Biochemist: Which surface does the nanobody cover on this archaeal HTH bat-type domain-containing protein?

The target is: MFTTLRYPTKQQNLIWLRRRQKDRPSEIANDLNVSRPHVTMEQKRAEDRIQKLIEHAASVNRVKIEHMSARYGIAEGYCHAYDSKTYIIYSPKIGVQNWYVHEGNCGTCDLEDQCKETLRTLAEEWEIGIPPGMPPTELGVYLFERIRRRLKWDKL

The starting nanobody is: QVQLVESGGGMVQPGGSLRLSCAASGFTFSDYMMSWVRRAPGKGPEWVSTILESIGKISYAESVEGRFTISRDNAKNTLYLQMNSLKPEDTALYYCAKYDLDSDDPLTAYWGQGTQVTVSS

The predicted pose of the binder on its target:
């Protein structure tokens, strides 16, 4: 059985990102000139779509998910094909991406500048500072370990 | 307070070996991503090697892979860099770095004062 996969709408992404940043639903509702229940409903719809997108990316790439948060748009798991720790992220600017701890996550290792750009965008959305001078493989490891700690996944 | 003190540098001939140490205190040593970074005269920082035990990651810059080995002794809170087959281009001030994985502030890695490695005839 195939399912219909949809990215969150523009408003759903706005609401989802602000809620992840801990903005109150009432504040978002006032800014968007909508009801507070509308904000809550659109957040839930966004999270449902993000969960399905992440689950689909894991299925297609043979990643066994160990932990997932649609609220934060991230999963950690393991890819047996590459024998690698793997992260799956969702970002309004980037879409859905798989990151393998080994070199394979860029998919296009020849595109180091594009990999750095993607990681910078993710760091900005998570409000995480980037140490200067790291190659993309090390920067990815650093970034995802910071995220794991914010989610308390290092304590599981 | 986080403290990092590097030692073990010195002068050595090409092809020689040195073992650098980084004594660490003020944090749970085994929990953090740590690196060796070097700075050659007139150049910016160059990443050398990284260890993060929680995910089994050990990595090296291409220029040192096969010659350098990063390791640690958690009982002594000490990070090591075994450097073999040293070349003149390995001449640099070597720092160990502990990366901040918990702060919400814009990052800082914590650095030691460095230990000088000089490879010359």
């Amino acid at each position: 059985m195939f399912t219909t996969l949809r990215y969150p709408t523009k408003q759903q992404n706005l609401i989802w990102l602000r809620r992840r940043q801990k903005d109150r639903p009432s504040e978002i509702a006032n800014d968007l000139n909508v009801s507070r229940p509308h904000v809550t409903m659109e957040q839930k719809r966004a999270e449902d779509r993000i969960q399905k997108l992440i689950e689909h990316a894991a299925s297609v790439n043979r990643v066994k998910i160990e932990h997932m948060s649609a609220r934060y748009g991230i999963a950690e798991g393991y890819c047996h094909a590459y024998d690698s720790k793997t992260y799956i992220i969702y970002s309004p600017k980037i879409g859905v991406q798989n990151w393998y701890v080994h070199e394979g996550n860029c998919g296009t290792c020849d595109l180091e500048d594009q990999c750095k750009e993607t990681l910078r965008t993710l760091a900005e959305e998570w409000e995480i500072g980037i140490p200067p001078g790291m190659p993309p493989t090390e920067l990815g490891v650093y970034l995802f370990e910071r995220i794991r700690r914010r989610l308390k996944w290092d304590k599981l | 307070q986080v403290q990092l003190v590097e030692s073990g540098g010195g002068m050595v001939q090409p092809g020689g070996s040195l073992r650098l140490s980084c004594a660490a205190s003020g944090f749970t040593f085994s929990d953090y991503m740590m690196s060796w970074v070097r700075r050659a005269p007139g150049k910016g920082p160059e990443w050398v090697s990284t260890i993060l035990e929680s995910i089994g990651k050990i990595s090296y810059a291409e220029s040192v892979e096969g010659r350098f080995t990063i390791s640690r002794d958690n009982a002594k809170n000490t990070l090591y860099l075994q450097m073999n087959s040293l070349k003149p281009e390995d001449t640099a001030l070597y720092y160990c770095a502990k990366y901040d994985l918990d702060s919400d502030d814009p990052l800082t890695a914590y650095w030691g004062q460095g230990t000088q490695v000089t490879v010359s005839s």

Structural biologist: Mainly a helix near the target's C-terminus, carrying Glu138, Tyr142, Glu145, Arg146 and Arg149, and the loop before it. All structures and binding outcomes here are computed rather than measured. Numbering is sequential along each chain.

Biochemist: What does Asp102Tyr do in the binder's CDR3?

Structural biologist: It is predicted to be severely damaging. Aspartate forms a salt bridge with target Arg149, which neutral tyrosine cannot replace. That may explain the loss, but the variant has no reliable pose.

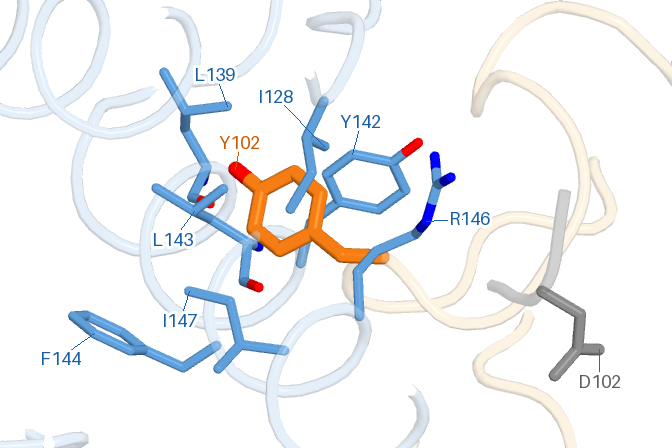
Asp102Tyr overlaid on the baseline pose near target Tyr142 and Arg146, with the old side chain gray, the new orange and target residues blue. Each close-up shows one of several predicted models, with close polar atoms joined by dashes; the description keeps to bonds found in a majority of the models.

Biochemist: And Ser103Glu+Leu107Trp, also in CDR3?

Structural biologist: The pair is predicted to bind more weakly. In the baseline, Ser103's backbone hydrogen-bonds to target Arg146, and Leu107 grazes target Ile130. Larger side chains might disturb this loop, though their placement is uncertain.

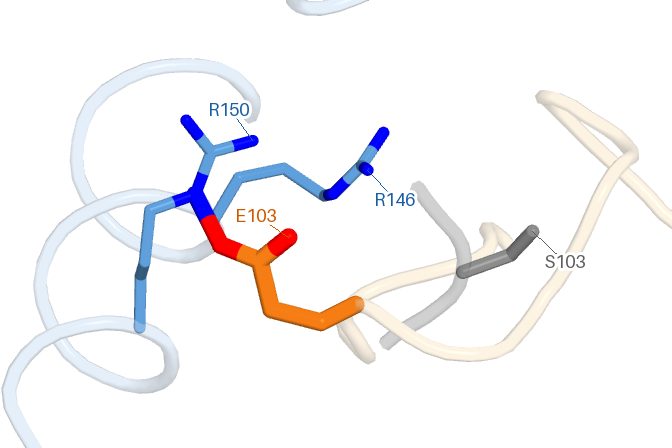
Ser103Glu beside target Arg146 and Arg150.

Biochemist: What about Thr50Ala+Asp100Gln+Leu101Glu+Asp102Trp?

Structural biologist: They are predicted to destabilize the complex greatly. The groups bonding to target Glu138 and Arg149 disappear from positions 50 and 102, while a charge replaces the leucine lying against the helix. No trustworthy pose emerges, and no single change can be blamed.

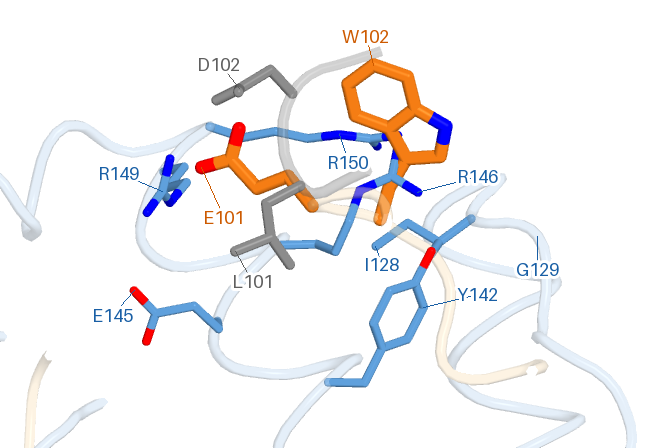
Leu101Glu+Asp102Trp overlaid on the baseline pose near target Tyr142, Glu145 and Arg149.

Biochemist: How does Leu52Ile+Leu101Tyr+Asp102Ser+Ser103Glu fare?

Structural biologist: Much weaker binding is predicted. Serine cannot keep the salt bridge to target Arg149, and both leucines touching target Glu145 change shape. The new contacts are unresolved.

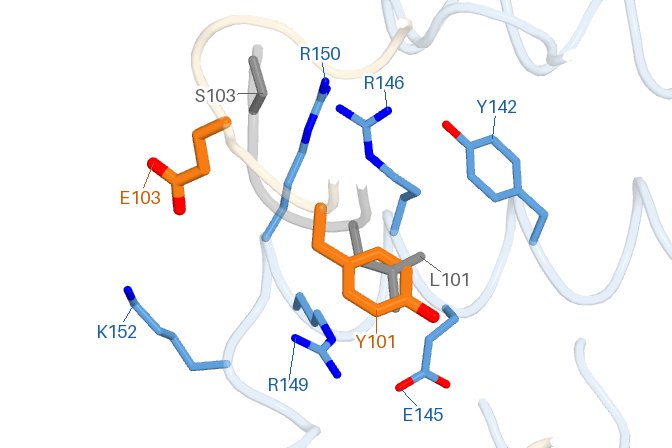
Leu101Tyr+Ser103Glu overlaid on the baseline pose near target Tyr142, Arg146 and Arg149.

Biochemist: And Leu52Lys+Ile55Leu+Ser103Gly+Asp105Glu?

Structural biologist: This design is predicted to be very damaging. Lysine could in principle pair with target Glu145, which Leu52 touches, but no dependable pose supports that. Glycine may also loosen CDR3 where it meets target Arg146.

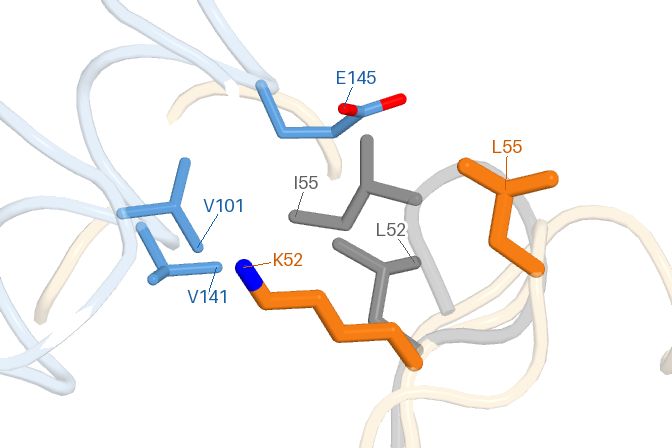
Leu52Lys+Ile55Leu overlaid on the baseline pose near target Val101, Val141 and Glu145.

Biochemist: What happens with Phe29Asp+Lys57Leu+Asp102Tyr+Asp104Pro?

Structural biologist: The modelled interface improves, and this becomes the baseline. Tyr102 lies against target Arg149 and Asp154, hydrogen-bonding to both, while binder Asp31 trades its backbone bond to Arg149 for a salt bridge. Positions 57 and 104 give up salt bridges to target Glu138 and Arg150, and position 29 makes no lasting contact. Since Asp102Tyr alone is damaging, its effect apparently depends on the accompanying changes.

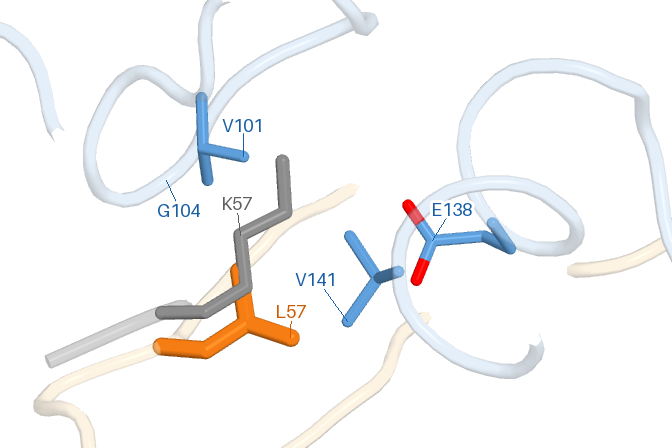
Lys57Leu beside target Glu138 and Val141.

Biochemist: What about Met33Leu+Tyr99Phe+Pro104Asp+Thr108Tyr?

Structural biologist: That set is predicted to bind more weakly. Position 33 in CDR1 still touches target Tyr142, but Phe99 loses target Met134 and Tyr108 finds no steady partner. The restored Asp104 only brushes target Arg150, without recovering its salt bridge.

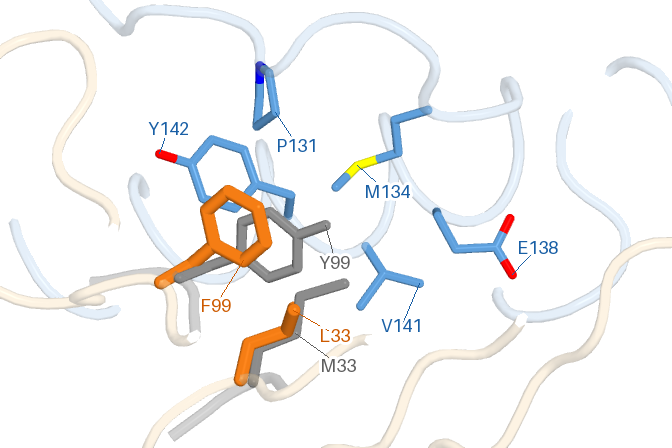
Tyr99Phe+Met33Leu beside target Pro131, Met134 and Tyr142.

Biochemist: And Met33Val+Leu101Tyr?

Structural biologist: They are predicted to destabilize the complex severely. Both original residues rest on target Tyr142, so shortening one and enlarging the other may spoil that fit. The variant cannot be placed with confidence.

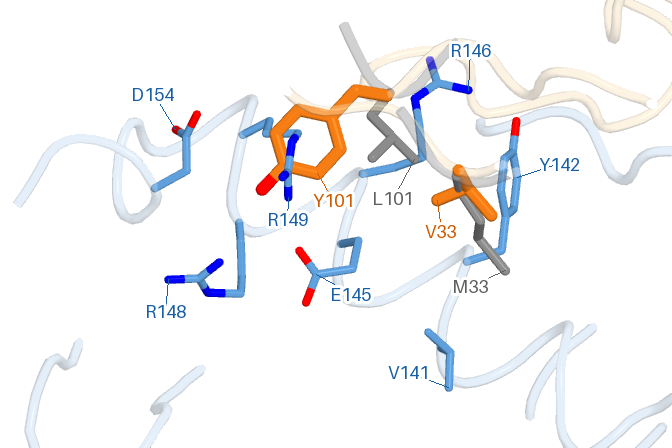
Leu101Tyr+Met33Val overlaid on the baseline pose near target Tyr142, Glu145 and Arg149.

Biochemist: What does Thr108Ser do?

Structural biologist: It is predicted to be highly advantageous and joins the baseline. Either residue only grazes target Tyr142 and Arg146. Elsewhere, the backbones of binder Asp105 and Pro106 gain hydrogen bonds to Arg146, and binder Ser54 gains one to target Arg149 as Tyr102 loses its own. Removing a methyl group may let CDR3 settle better.

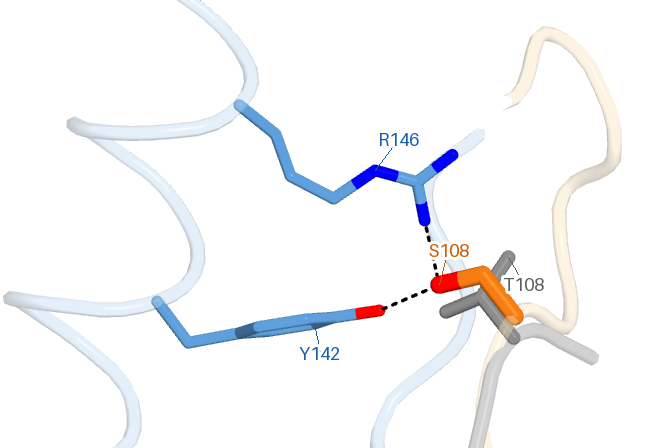
Thr108Ser beside target Tyr142 and Arg146.

Biochemist: And Leu101Tyr alone?

Structural biologist: It is predicted to bind far more weakly. Leucine fits against target Tyr142 and Arg149, whereas tyrosine yields no credible pose. The ring is probably too bulky for this spot.

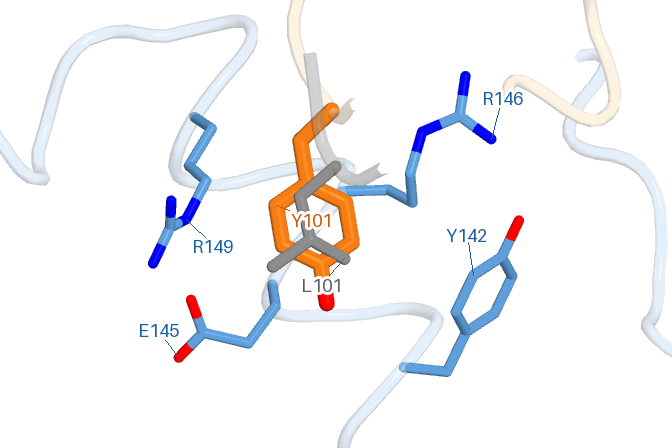
Leu101Tyr beside target Tyr142, Glu145, Arg146 and Arg149.

Biochemist: How about Tyr102Phe+Ser108Gln?

Structural biologist: The modelled interface deteriorates. Phenylalanine stays against target Arg149 but lacks the hydroxyl that bonds to target Asp154. Gln108 makes only glancing contacts, and binder Pro106 loses its backbone bond to target Arg146. Either change could be responsible.

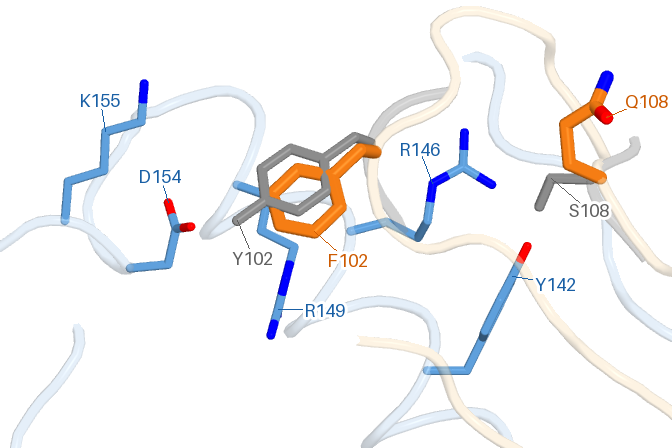
Tyr102Phe+Ser108Gln beside target Tyr142, Arg146, Arg149 and Asp154.

Biochemist: What about Met34Glu+Leu57Arg?

Structural biologist: The pair is predicted to stabilize the complex, and both are carried forward. In CDR2, leucine scarcely reaches target Val141, while arginine lies against it and forms a salt bridge with target Glu138. Position 34 has no steady contact, so arginine is the likelier contributor, though it is not tested alone.

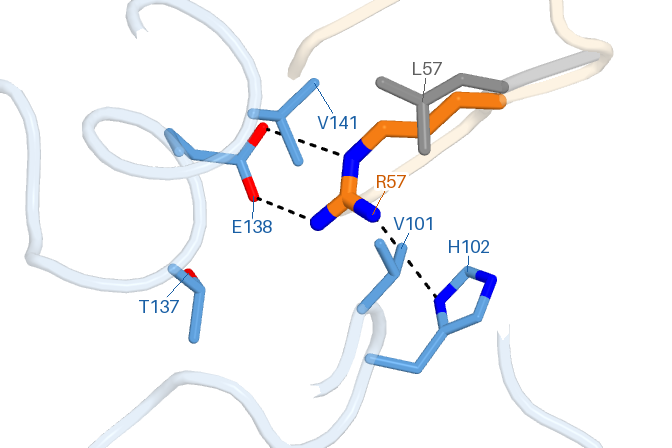
Leu57Arg beside target Glu138 and Val141.

Biochemist: And Arg57Leu+Tyr99Phe+Tyr102Asp+Ser108Pro?

Structural biologist: The modelled interface deteriorates sharply. The salt bridge to target Glu138 goes, as does the hydrogen bond that Ser108 makes to target Tyr142 in this baseline. Asp102 pairs with target Arg149 but sits near the like charge of target Asp154. Phe99 keeps the tyrosine's packing.

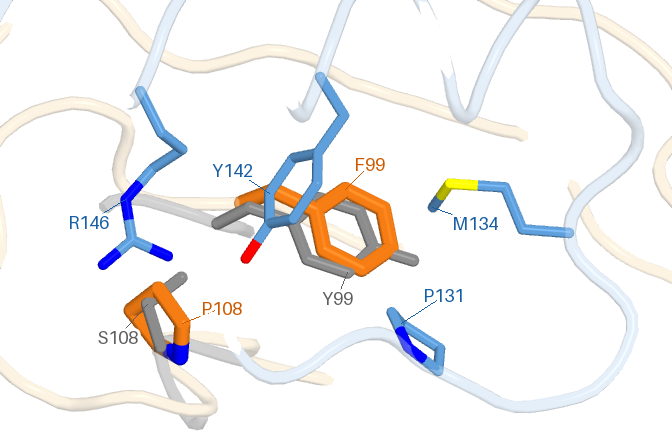
Tyr99Phe+Ser108Pro beside target Pro131, Met134, Tyr142 and Arg146.

Biochemist: What comes of Leu101Val+Ser108Asp?

Structural biologist: It is predicted to be damaging. The shorter valine no longer reaches target Glu145, and aspartate loses serine's bond to target Tyr142. New packing elsewhere apparently fails to compensate.

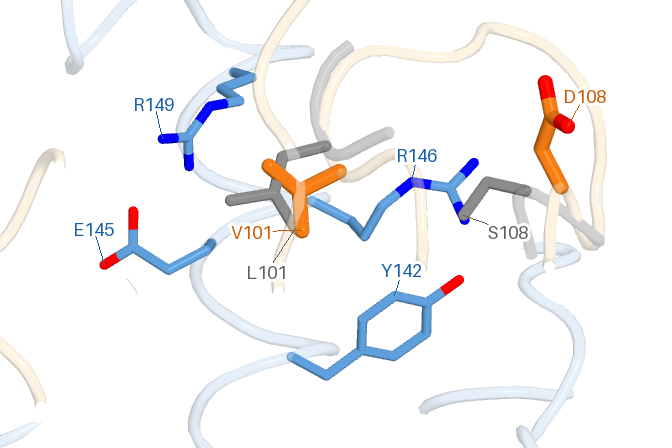
Leu101Val+Ser108Asp beside target Tyr142, Glu145 and Arg146.

Biochemist: And just Arg57Leu+Tyr102Asp?

Structural biologist: Weaker binding is predicted. Again the bridge to target Glu138 is lost, and Asp102 gains target Arg149 at the price of approaching target Asp154. The setback is smaller than with Tyr99Phe+Ser108Pro included, suggesting that pair adds its own harm.

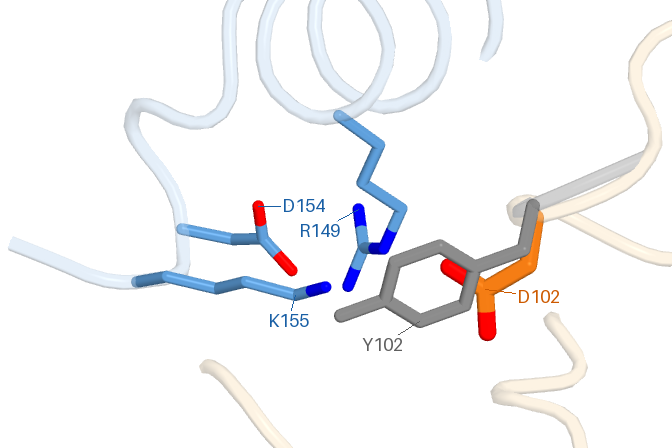
Tyr102Asp beside target Arg149, Asp154 and Lys155.

Biochemist: How does Asp100Asn+Tyr102Phe fare?

Structural biologist: It is predicted to destabilize the complex. Position 100 only skims target Arg146 either way, while phenylalanine again loses target Asp154, which now has binder Asp31's like charge nearby. This suggests the hydroxyl matters, without isolating it.

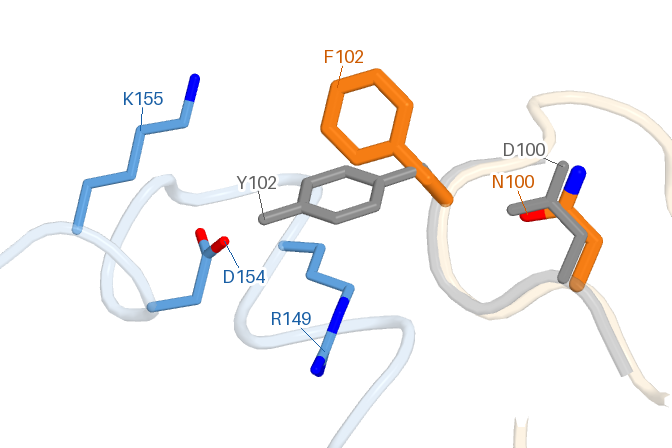
Tyr102Phe+Asp100Asn with target Arg149, Asp154 and Lys155.

Biochemist: And Leu101Val+Ser108Ile?

Structural biologist: That is predicted to be severely damaging. Valine loses target Tyr142 and Glu145, and isoleucine cannot supply serine's hydrogen bond. The pose shifts, and binder Thr50 loses its bond to target Glu138.

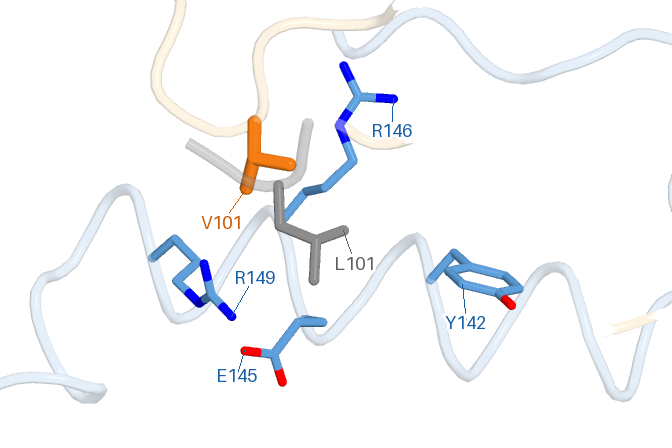
Leu101Val beside target Tyr142, Glu145, Arg146 and Arg149.

Biochemist: Which design is best overall?

Structural biologist: The one carrying Phe29Asp+Met34Glu+Lys57Arg+Asp102Tyr+Asp104Pro+Thr108Ser. It has a confidently modelled interface and is predicted to bind much more tightly than the start.

Its sequence is: QVQLVESGGGMVQPGGSLRLSCAASGFTDSDYMESWVRRAPGKGPEWVSTILESIGRISYAESVEGRFTISRDNAKNTLYLQMNSLKPEDTALYYCAKYDLYSPDPLSAYWGQGTQVTVSS

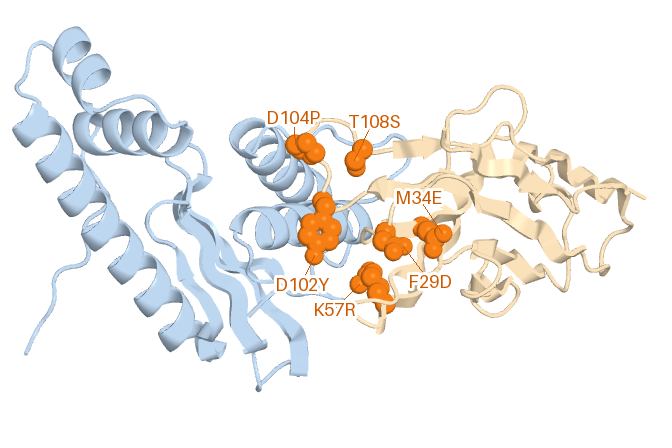
The whole final complex, with the target pale blue, the binder pale orange and side chains differing from the start as orange spheres.

Biochemist: So what does this target want from a binder?

Structural biologist: The predictions favor a hydrophobic center, with binder Met33, Tyr99 and Leu101 around target Tyr142, and framework Pro45, Trp47 and Trp111 on the preceding target loop. Leucine suits position 101, where tyrosine seems too large and valine possibly too short.

Around that center, they favor polar partners. Binder Arg57, Thr50 and Ser59 meet target Glu138, binder Asp31 and Ser54 meet target Arg149, and the CDR3 backbone meets target Arg146. Small, hydroxyl-bearing serine at 108 is the clearest single gain. Tyrosine at 102 spans target Arg149 and Asp154, but is favored only alongside other changes. In that setting, the predictions argue against larger residues at 108, losing the positive charge at 57, and replacing Tyr102 with phenylalanine or aspartate.